# An antibody Fv against a Bacillus DUF7662 domain

The binder covers a short helix, the loop that follows it and some neighbouring surface on a DUF7662 domain-containing protein from Bacillus. The patch mixes exposed hydrophobic side chains with backbone groups available for hydrogen bonding. All structures and binding effects here are model predictions, and experiments might show otherwise.

Target sequence: MNNINTENQYFSLQNFLGNWTEYSILLSFRQIEIIIGEALPEAAYKYQVWWVNSEISGSHASWWLDVGYEVTEVELGEFVNFRKI

Starting Fv: VH: QVQLVQSGAEVKKPGSSVKVSCKASGGSINGYPVSWVRQAPGQGLEWMGGIIAVLGSANYAQKFQGRVTITADESTSTAYMELSSLRSEDTAVYYCARLDHIGNSTFYIDVWGQGTMVTVSS VL: QSVLTQPPSVSGAPGQRVTISCTGGNSNIGGGNYVHWYQQLPGAAPKLLIYGNNKRPSGVPDRFSGSQSGTSASLAITGLQADDEADYYCQSNPARKFIQFFGGGTQLTVL

Predicted starting complex, target first:
Amino acid sequence: MNNINTENQYFSLQNFLGNWTEYSILLSFRQIEIIIGEALPEAAYKYQVWWVNSEISGSHASWWLDVGYEVTEVELGEFVNFRKI
Amino acid sequence: QVQLVQSGAEVKKPGSSVKVSCKASGGSINGYPVSWVRQAPGQGLEWMGGIIAVLGSANYAQKFQGRVTITADESTSTAYMELSSLRSEDTAVYYCARLDHIGNSTFYIDVWGQGTMVTVSS
Amino acid sequence: QSVLTQPPSVSGAPGQRVTISCTGGNSNIGGGNYVHWYQQLPGAAPKLLIYGNNKRPSGVPDRFSGSQSGTSASLAITGLQADDEADYYCQSNPARKFIQFFGGGTQLTVL
């Protein structure tokens, strides 16, 4: 998936997490949207499956997985917890 | 309680294709992966592939890559599996299965369809 | 050619305890690779029995339990009953990959 706008926005999240030095970080949905500069897609608000640590959810899972984080907890519309693998 | 209702039994000739449907009732497949698993007579369970309908993402077992196509229709909460170039060893019961996840990392099957018998004979 | 190995059959008398093993490699069991178990009664579709190594869905009696150690998992059935006679399958799913592996199945006979 080489959507230039979409990849650039989630690349910002990948860069943020890649520079994070602590073992875990809790980010609100609003904080994630500030980092990426746009709203998360509707699927991210509606479906837990959007946030699973699996390539089948879409290429966006690689944005945290490729920098050594995985999602450990999601409250849809509220927060996401990322933790180092 | 959600149920997965599959289309009826099929008898097919070698070289043809079969398409099996799997419709959720009493619930939805939207937001869940759906896998297809087959079982030849007297044999074990064999995973074929799966899809997430609302995301359009599909993944296939290597053995079936190029012969299987898994699709879904979000609006009708229905998944489909099409297997082409049928051979006698494709004779099996074909199950659809709705998955849920644990620990945000792995998937298990929480609901099975009733199964669809596909017989391939000349 | 199952990635997960199960004994082809096990047996026990009513009231006894039996275990069914499921053995895989490092990439199949353990290290974040959970094991799930399904019961298939004769002529029926499988049903979920145990998930996440040791979790029991609602409606499954507590005489069914699961465990995992190293690259092996085990399903234990205590207080064995005649209607436990079925085929039992383990299944794993590697973390981060959408691939499902099933064991070859174990036929449980109640004597």

Numbering is sequential along each chain, rather than following an antibody scheme. Each design mutates the baseline, the best design so far, and is compared with it.

## CDR-H3 and the light-chain edge

Design 1 makes heavy-chain Asn104→Tyr in CDR-H3. The asparagine rests against target Val52 and hydrogen-bonds to Asn53 and the backbones of Trp51 and Val71. This variant is predicted to bind better and becomes the baseline. Tyrosine keeps the Val52 and Asn53 contacts, spreads across target Gln48, Trp51 and the Val71–Val74 strand, and hydrogen-bonds to Gln48 and the Val74 backbone. Its ring probably fills space between helix and strand that asparagine leaves open.

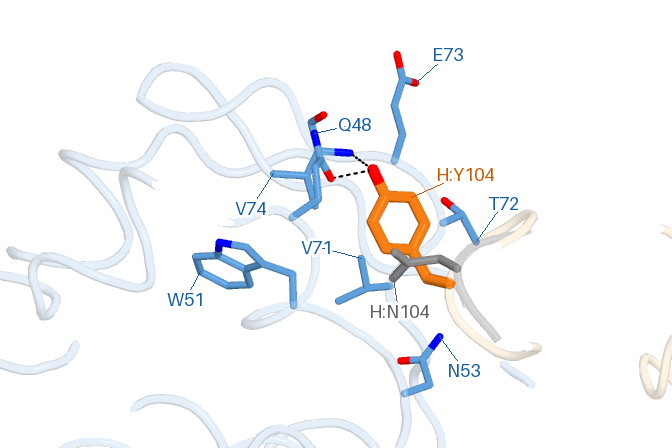
Heavy-chain Asn104→Tyr beside target Gln48, Trp51, Asn53 and Val71–Val74, with the old side chain gray, the new one orange and target residues blue. In every panel, a dashed line is a polar contact in that particular model; the discussion ignores those that don't recur across predictions.

Design 2 makes light-chain Asn33→Gln, at a CDR-L1 position with no lasting target contact. Predicted binding remains comparable. The longer amide also fails to engage the target, which likely explains why it matters little.

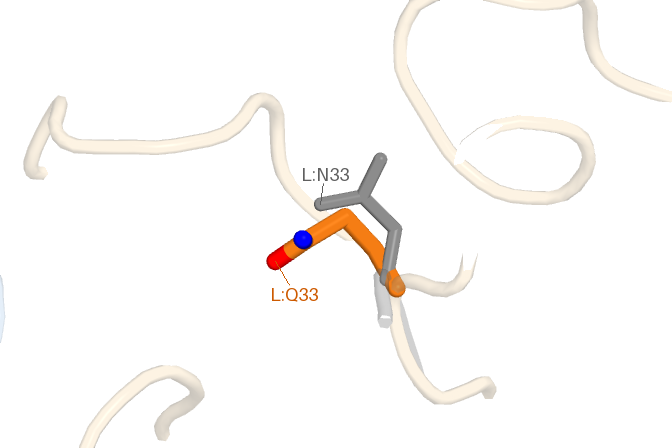
Light-chain Asn33→Gln, with no target residue close enough to draw.

Design 3 pairs heavy-chain Ile52→Val, where isoleucine lies against target Val49 and Ile56, with heavy-chain Tyr104→Leu between helix and strand. It likely ranks alongside the baseline. Valine keeps both partners. Leucine still covers target Val52 and Val71–Glu73 but lacks the hydroxyl's bonds, and heavy-chain Ser105 loses its bond to target Asn53. Hydrophobic coverage may supply much of what position 104 contributes.

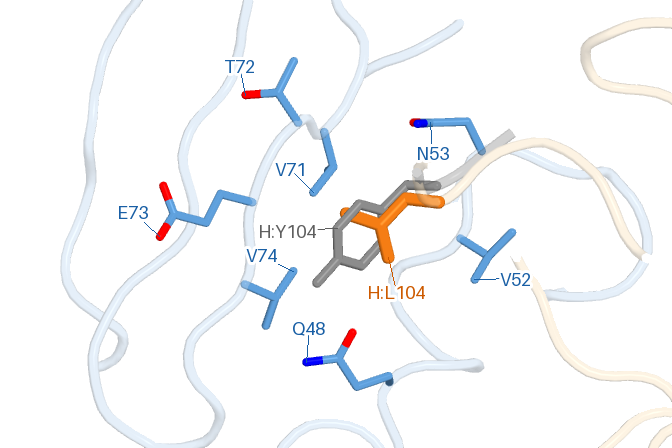
Heavy-chain Tyr104→Leu among target Gln48, Val52, Asn53 and Val71–Val74.

## Around the target's helix and loop

Design 4 makes heavy-chain Val54→Ile in CDR-H2, where valine sits against target Tyr47. The variant is expected to bind about as well as the baseline. Isoleucine also reaches target Val49, but one extra methylene probably buries too little surface to matter.

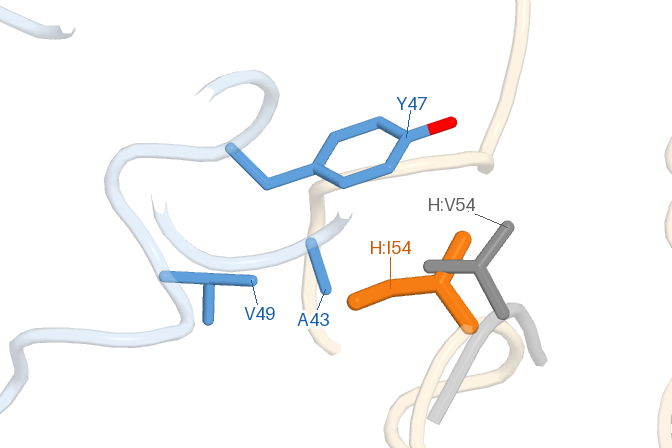
Heavy-chain Val54→Ile near target Ala43, Tyr47 and Val49.

Design 5 combines heavy-chain Asn59→Gln with light-chain Arg96→Asn. Asn59 only grazes target Glu55 and Ile56, while Arg96, in CDR-L3, lies on target Leu65, forms a salt bridge with Asp66 and bonds backbone to backbone with Glu55. Modelled binding stays similar. Gln59 settles against Glu55 and Ile56, whereas Asn96 retains only Leu65. Either the salt bridge is worth little or the glutamine offsets its loss.

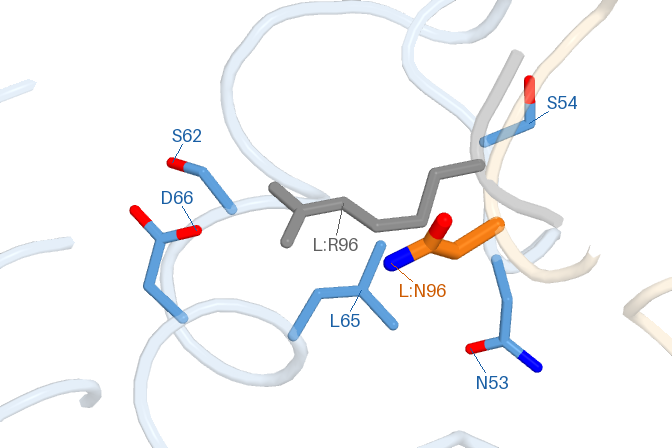
Light-chain Arg96→Asn near target Asn53, Ser54, Ser62, Leu65 and Asp66.

Design 6 makes heavy-chain Gly31→Lys and Tyr104→Lys. The CDR-H1 glycine skims target Tyr47 and Val49, and the tyrosine spans helix and strand. The result likely ranks below the baseline. Lys31 meets target Tyr47, and Lys104 bonds to Gln48 but loses Trp51, Thr72 and Glu73. A charge among the target's valines may cost more than leucine does, though either lysine could be responsible.

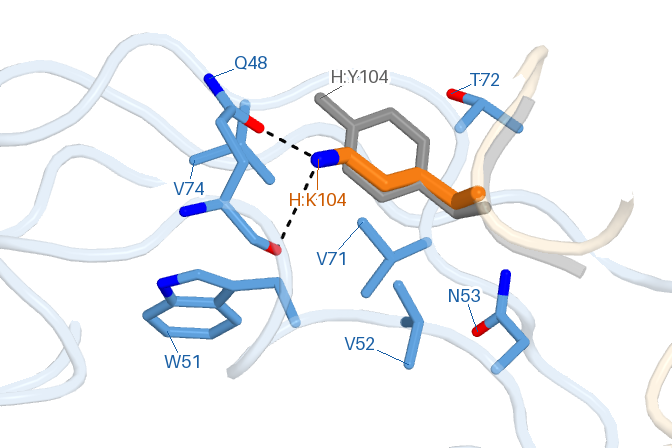
Heavy-chain Tyr104→Lys among target Gln48, Trp51, Val52, Asn53, Val71, Thr72 and Val74.

Design 7 joins heavy-chain Ala58→Tyr to light-chain Phe98→Met. The alanine brushes target Ile56, and the phenylalanine packs against it. This variant is predicted to bind worse. Tyr58 finds no stable partner, Met98 stays on Ile56, and heavy-chain Tyr104 loses target Trp51. Flexible methionine may support Ile56 less well than a ring, but the two effects are not separated.

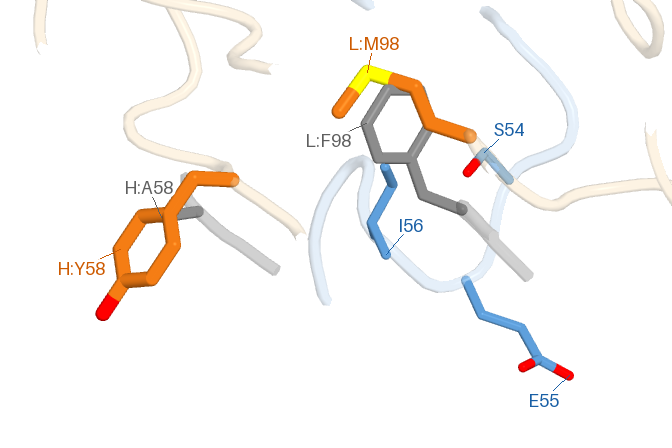
Light-chain Phe98→Met and heavy-chain Ala58→Tyr near target Ser54, Glu55 and Ile56.

Design 8 makes heavy-chain Phe107→Leu, removing a ring from target Val52, and light-chain Arg96→His, replacing the partner of target Leu65 and Asp66. Computed binding deteriorates. Leu107 leaves Val52, and His96 touches target Asn53 and Leu65 without the salt bridge. Since design 5 tolerates losing that bridge, the lost Val52 packing is a plausible but unproven cause.

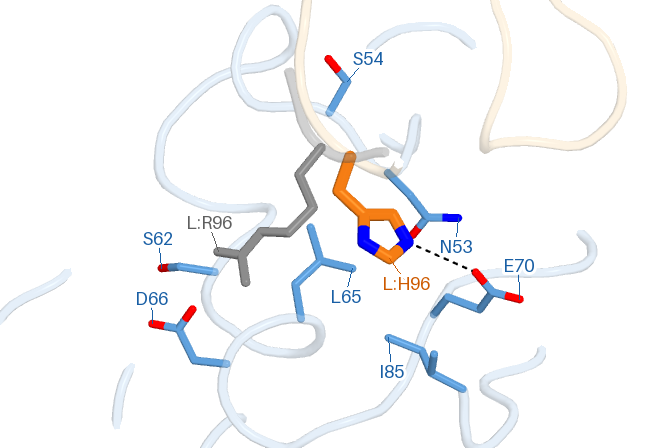
Light-chain Arg96→His near target Asn53, Ser54, Ser62, Leu65 and Asp66.

## CDR-L3 and target Ile56

Design 9 makes light-chain Phe98→His, changing the ring that lies on target Ile56. It likely ranks level with the baseline. Histidine keeps Ile56 and hydrogen-bonds to target Ser54, while heavy-chain Ile52 and Ser57 lose contacts with Ile56. The polar ring appears to trade one set of interactions for another.

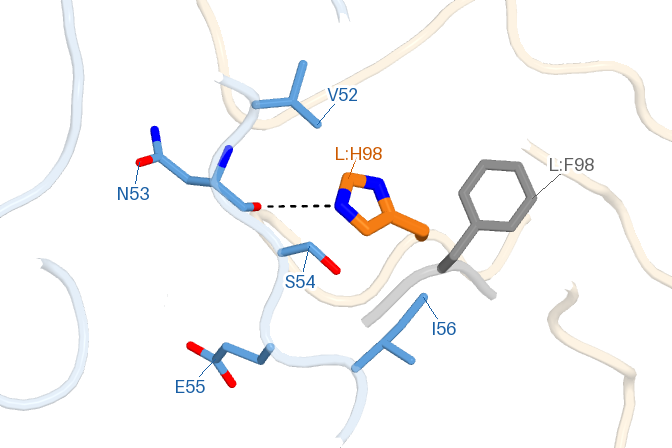
Light-chain Phe98→His beside target Val52–Ile56.

Design 10 makes light-chain Phe98→Leu at the same Ile56 contact. The model has this variant binding worse. Leucine still touches target Ile56, although heavy-chain Ser57 no longer packs there. Together with the histidine and methionine results, this suggests that a flat ring matters more here than hydrophobicity alone.

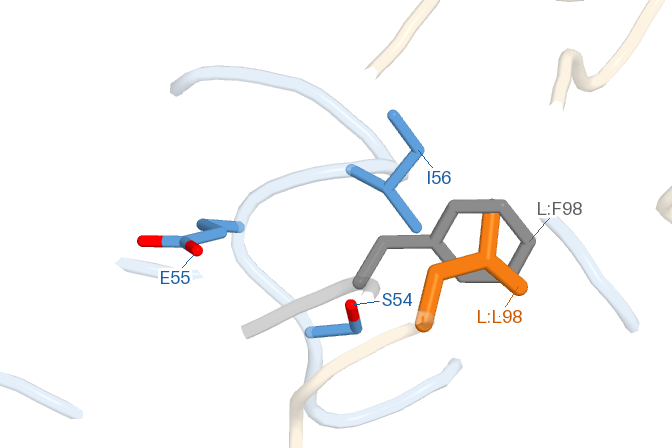
Light-chain Phe98→Leu beside target Ser54, Glu55 and Ile56.

## The heavy-chain loops and their neighbours

Design 11 makes heavy-chain Gly31→Leu, at the margin of target Tyr47 and Val49, and heavy-chain Ile52→Lys, replacing a contact with Val49 and Ile56. Predicted binding weakens. Leu31 reaches Tyr47, while Lys52 bonds to target Ser54 but gives up Val49. Heavy-chain Ser57 and Ser105 also lose their hydrogen bonds to the target. Charge in this hydrophobic spot is a likely problem, though the leucine may contribute.

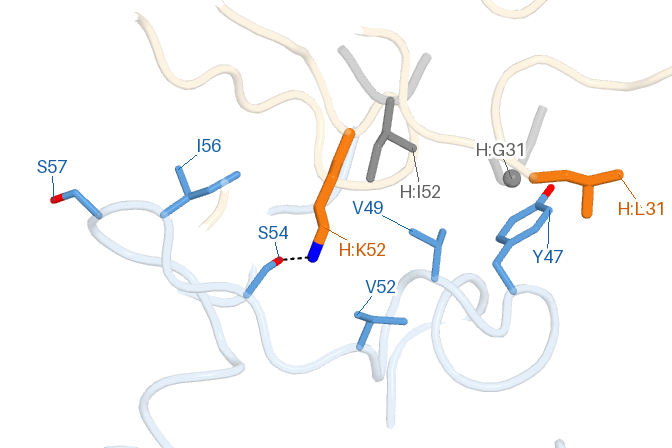
Heavy-chain Ile52→Lys and Gly31→Leu near target Tyr47, Val49, Val52, Ser54, Ile56 and Ser57.

Design 12 makes heavy-chain Ser57→Thr and Ser105→Pro. Ser57 touches target Ile56 and bonds to its backbone, and Ser105 bonds to target Asn53. The design likely ranks far below the baseline. No reliable bound arrangement emerges, so contacts cannot explain the drop. Proline could distort CDR-H3 next to Tyr104, or branched threonine could crowd the target loop.

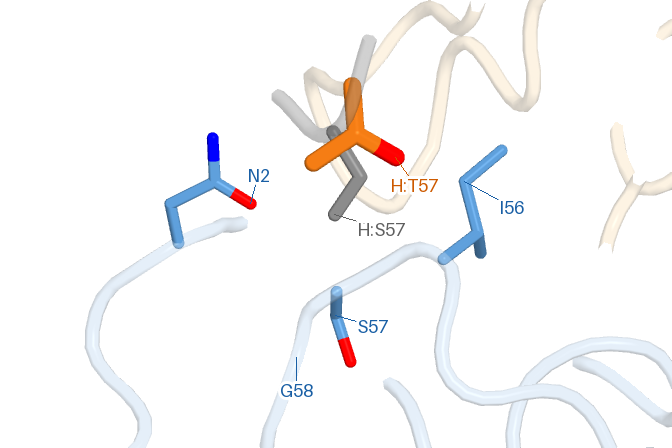
Heavy-chain Ser57→Thr near target Asn2, Ile56, Ser57 and Gly58.

Design 13 makes heavy-chain Gly31→Pro, where glycine hardly reaches target Tyr47 and Val49. This variant is predicted to bind about the same. Proline rests on Tyr47, as lysine and leucine do here, and that peripheral contact seems to add little.

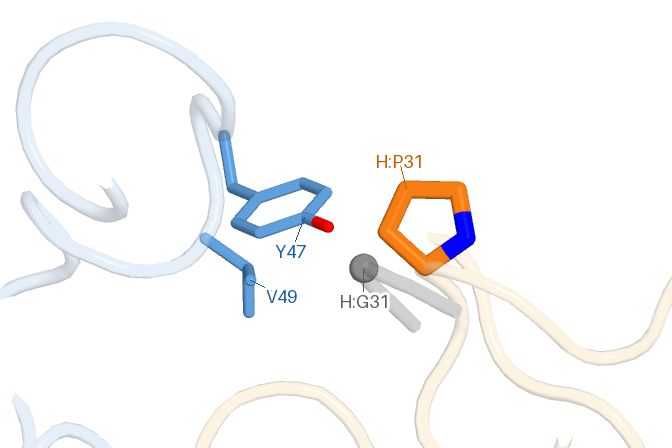
Heavy-chain Gly31→Pro beside target Tyr47 and Val49.

Design 14 combines heavy-chain Val54→Pro, at the target Tyr47 contact, with light-chain Arg96→Gln, at the contact with target Glu55, Leu65 and Asp66. Modelled binding declines. Pro54 keeps Tyr47, and Gln96 keeps only Leu65. Asn96 has the same losses in design 5 without a decline, so proline may strain CDR-H2, or that design's Gln59 may supply compensation missing here.

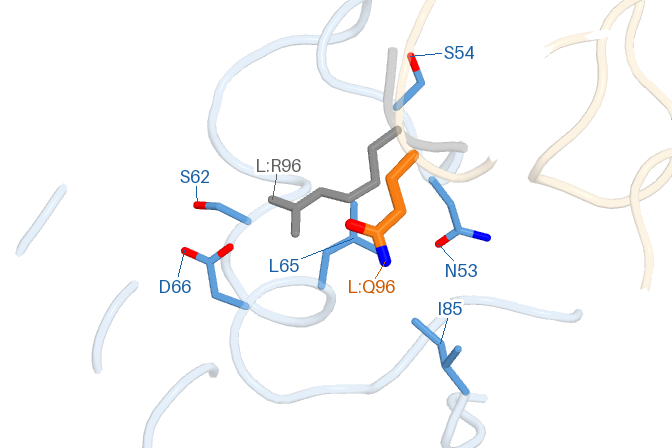
Light-chain Arg96→Gln near target Asn53, Ser54, Ser62, Leu65 and Asp66.

Design 15 makes heavy-chain Ser57→Gly and His101→Phe. The serine touches and hydrogen-bonds to target Ile56, and the histidine lies on target Val52. This design likely ranks above the baseline and replaces it. Gly57 gives up the hydrogen bond, while Phe101 covers target Gln48, Val49 and Val52, and heavy-chain Phe107 gains target Ser54. Broader nonpolar coverage of the helix is a plausible reason, but glycine may also let CDR-H2 settle, and neither mutation is tested alone.

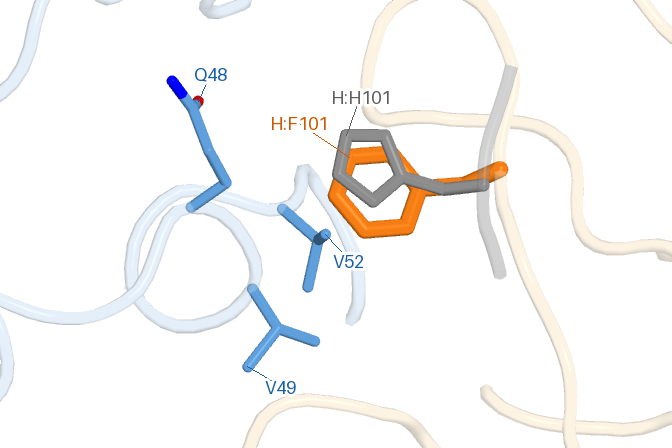
Heavy-chain His101→Phe against target Gln48, Val49 and Val52.

## The resulting interface

Design 15 is the best overall, carrying heavy-chain Ser57→Gly, His101→Phe and Asn104→Tyr with an unchanged light chain. It is predicted to bind far better than the starting Fv, with moderate confidence in the modelled interface.

Final Fv: VH: QVQLVQSGAEVKKPGSSVKVSCKASGGSINGYPVSWVRQAPGQGLEWMGGIIAVLGGANYAQKFQGRVTITADESTSTAYMELSSLRSEDTAVYYCARLDFIGYSTFYIDVWGQGTMVTVSS VL: QSVLTQPPSVSGAPGQRVTISCTGGNSNIGGGNYVHWYQQLPGAAPKLLIYGNNKRPSGVPDRFSGSQSGTSASLAITGLQADDEADYYCQSNPARKFIQFFGGGTQLTVL

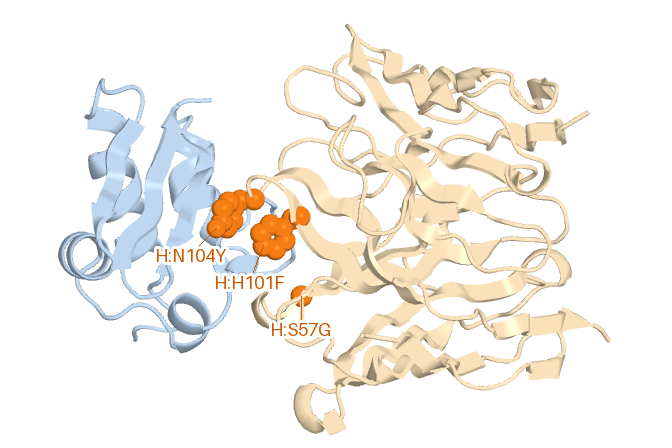
The final complex, with the target pale blue, the binder pale orange and the side chains that differ from the start as orange spheres.

## What the target wants

The predictions favor hydrophobic coverage of target Val49, Val52, Ile56 and the Val71–Val74 strand. The clearest preference is for tyrosine over asparagine at heavy-chain 104, with leucine apparently tolerated. The best design also places phenylalanines at heavy-chain 101 and 107 around target Val52, and aliphatic residues at heavy-chain 52, 54 and 55 across target Tyr47, Val49, Trp50 and Ile56.

At light-chain 98, the predictions favor a ring against target Ile56, either phenylalanine or histidine. Light-chain Arg96 pairs with target Glu55 and Asp66 in the final model, but may be replaceable. Heavy-chain 57 can do without its hydroxyl, at least alongside Phe101.

The predictions argue against leucine at light-chain 98. On evidence from paired mutations only, they also discourage lysine at heavy-chain 52 or 104, leucine at heavy-chain 107, proline at heavy-chain 54, and especially heavy-chain Thr57 together with Pro105.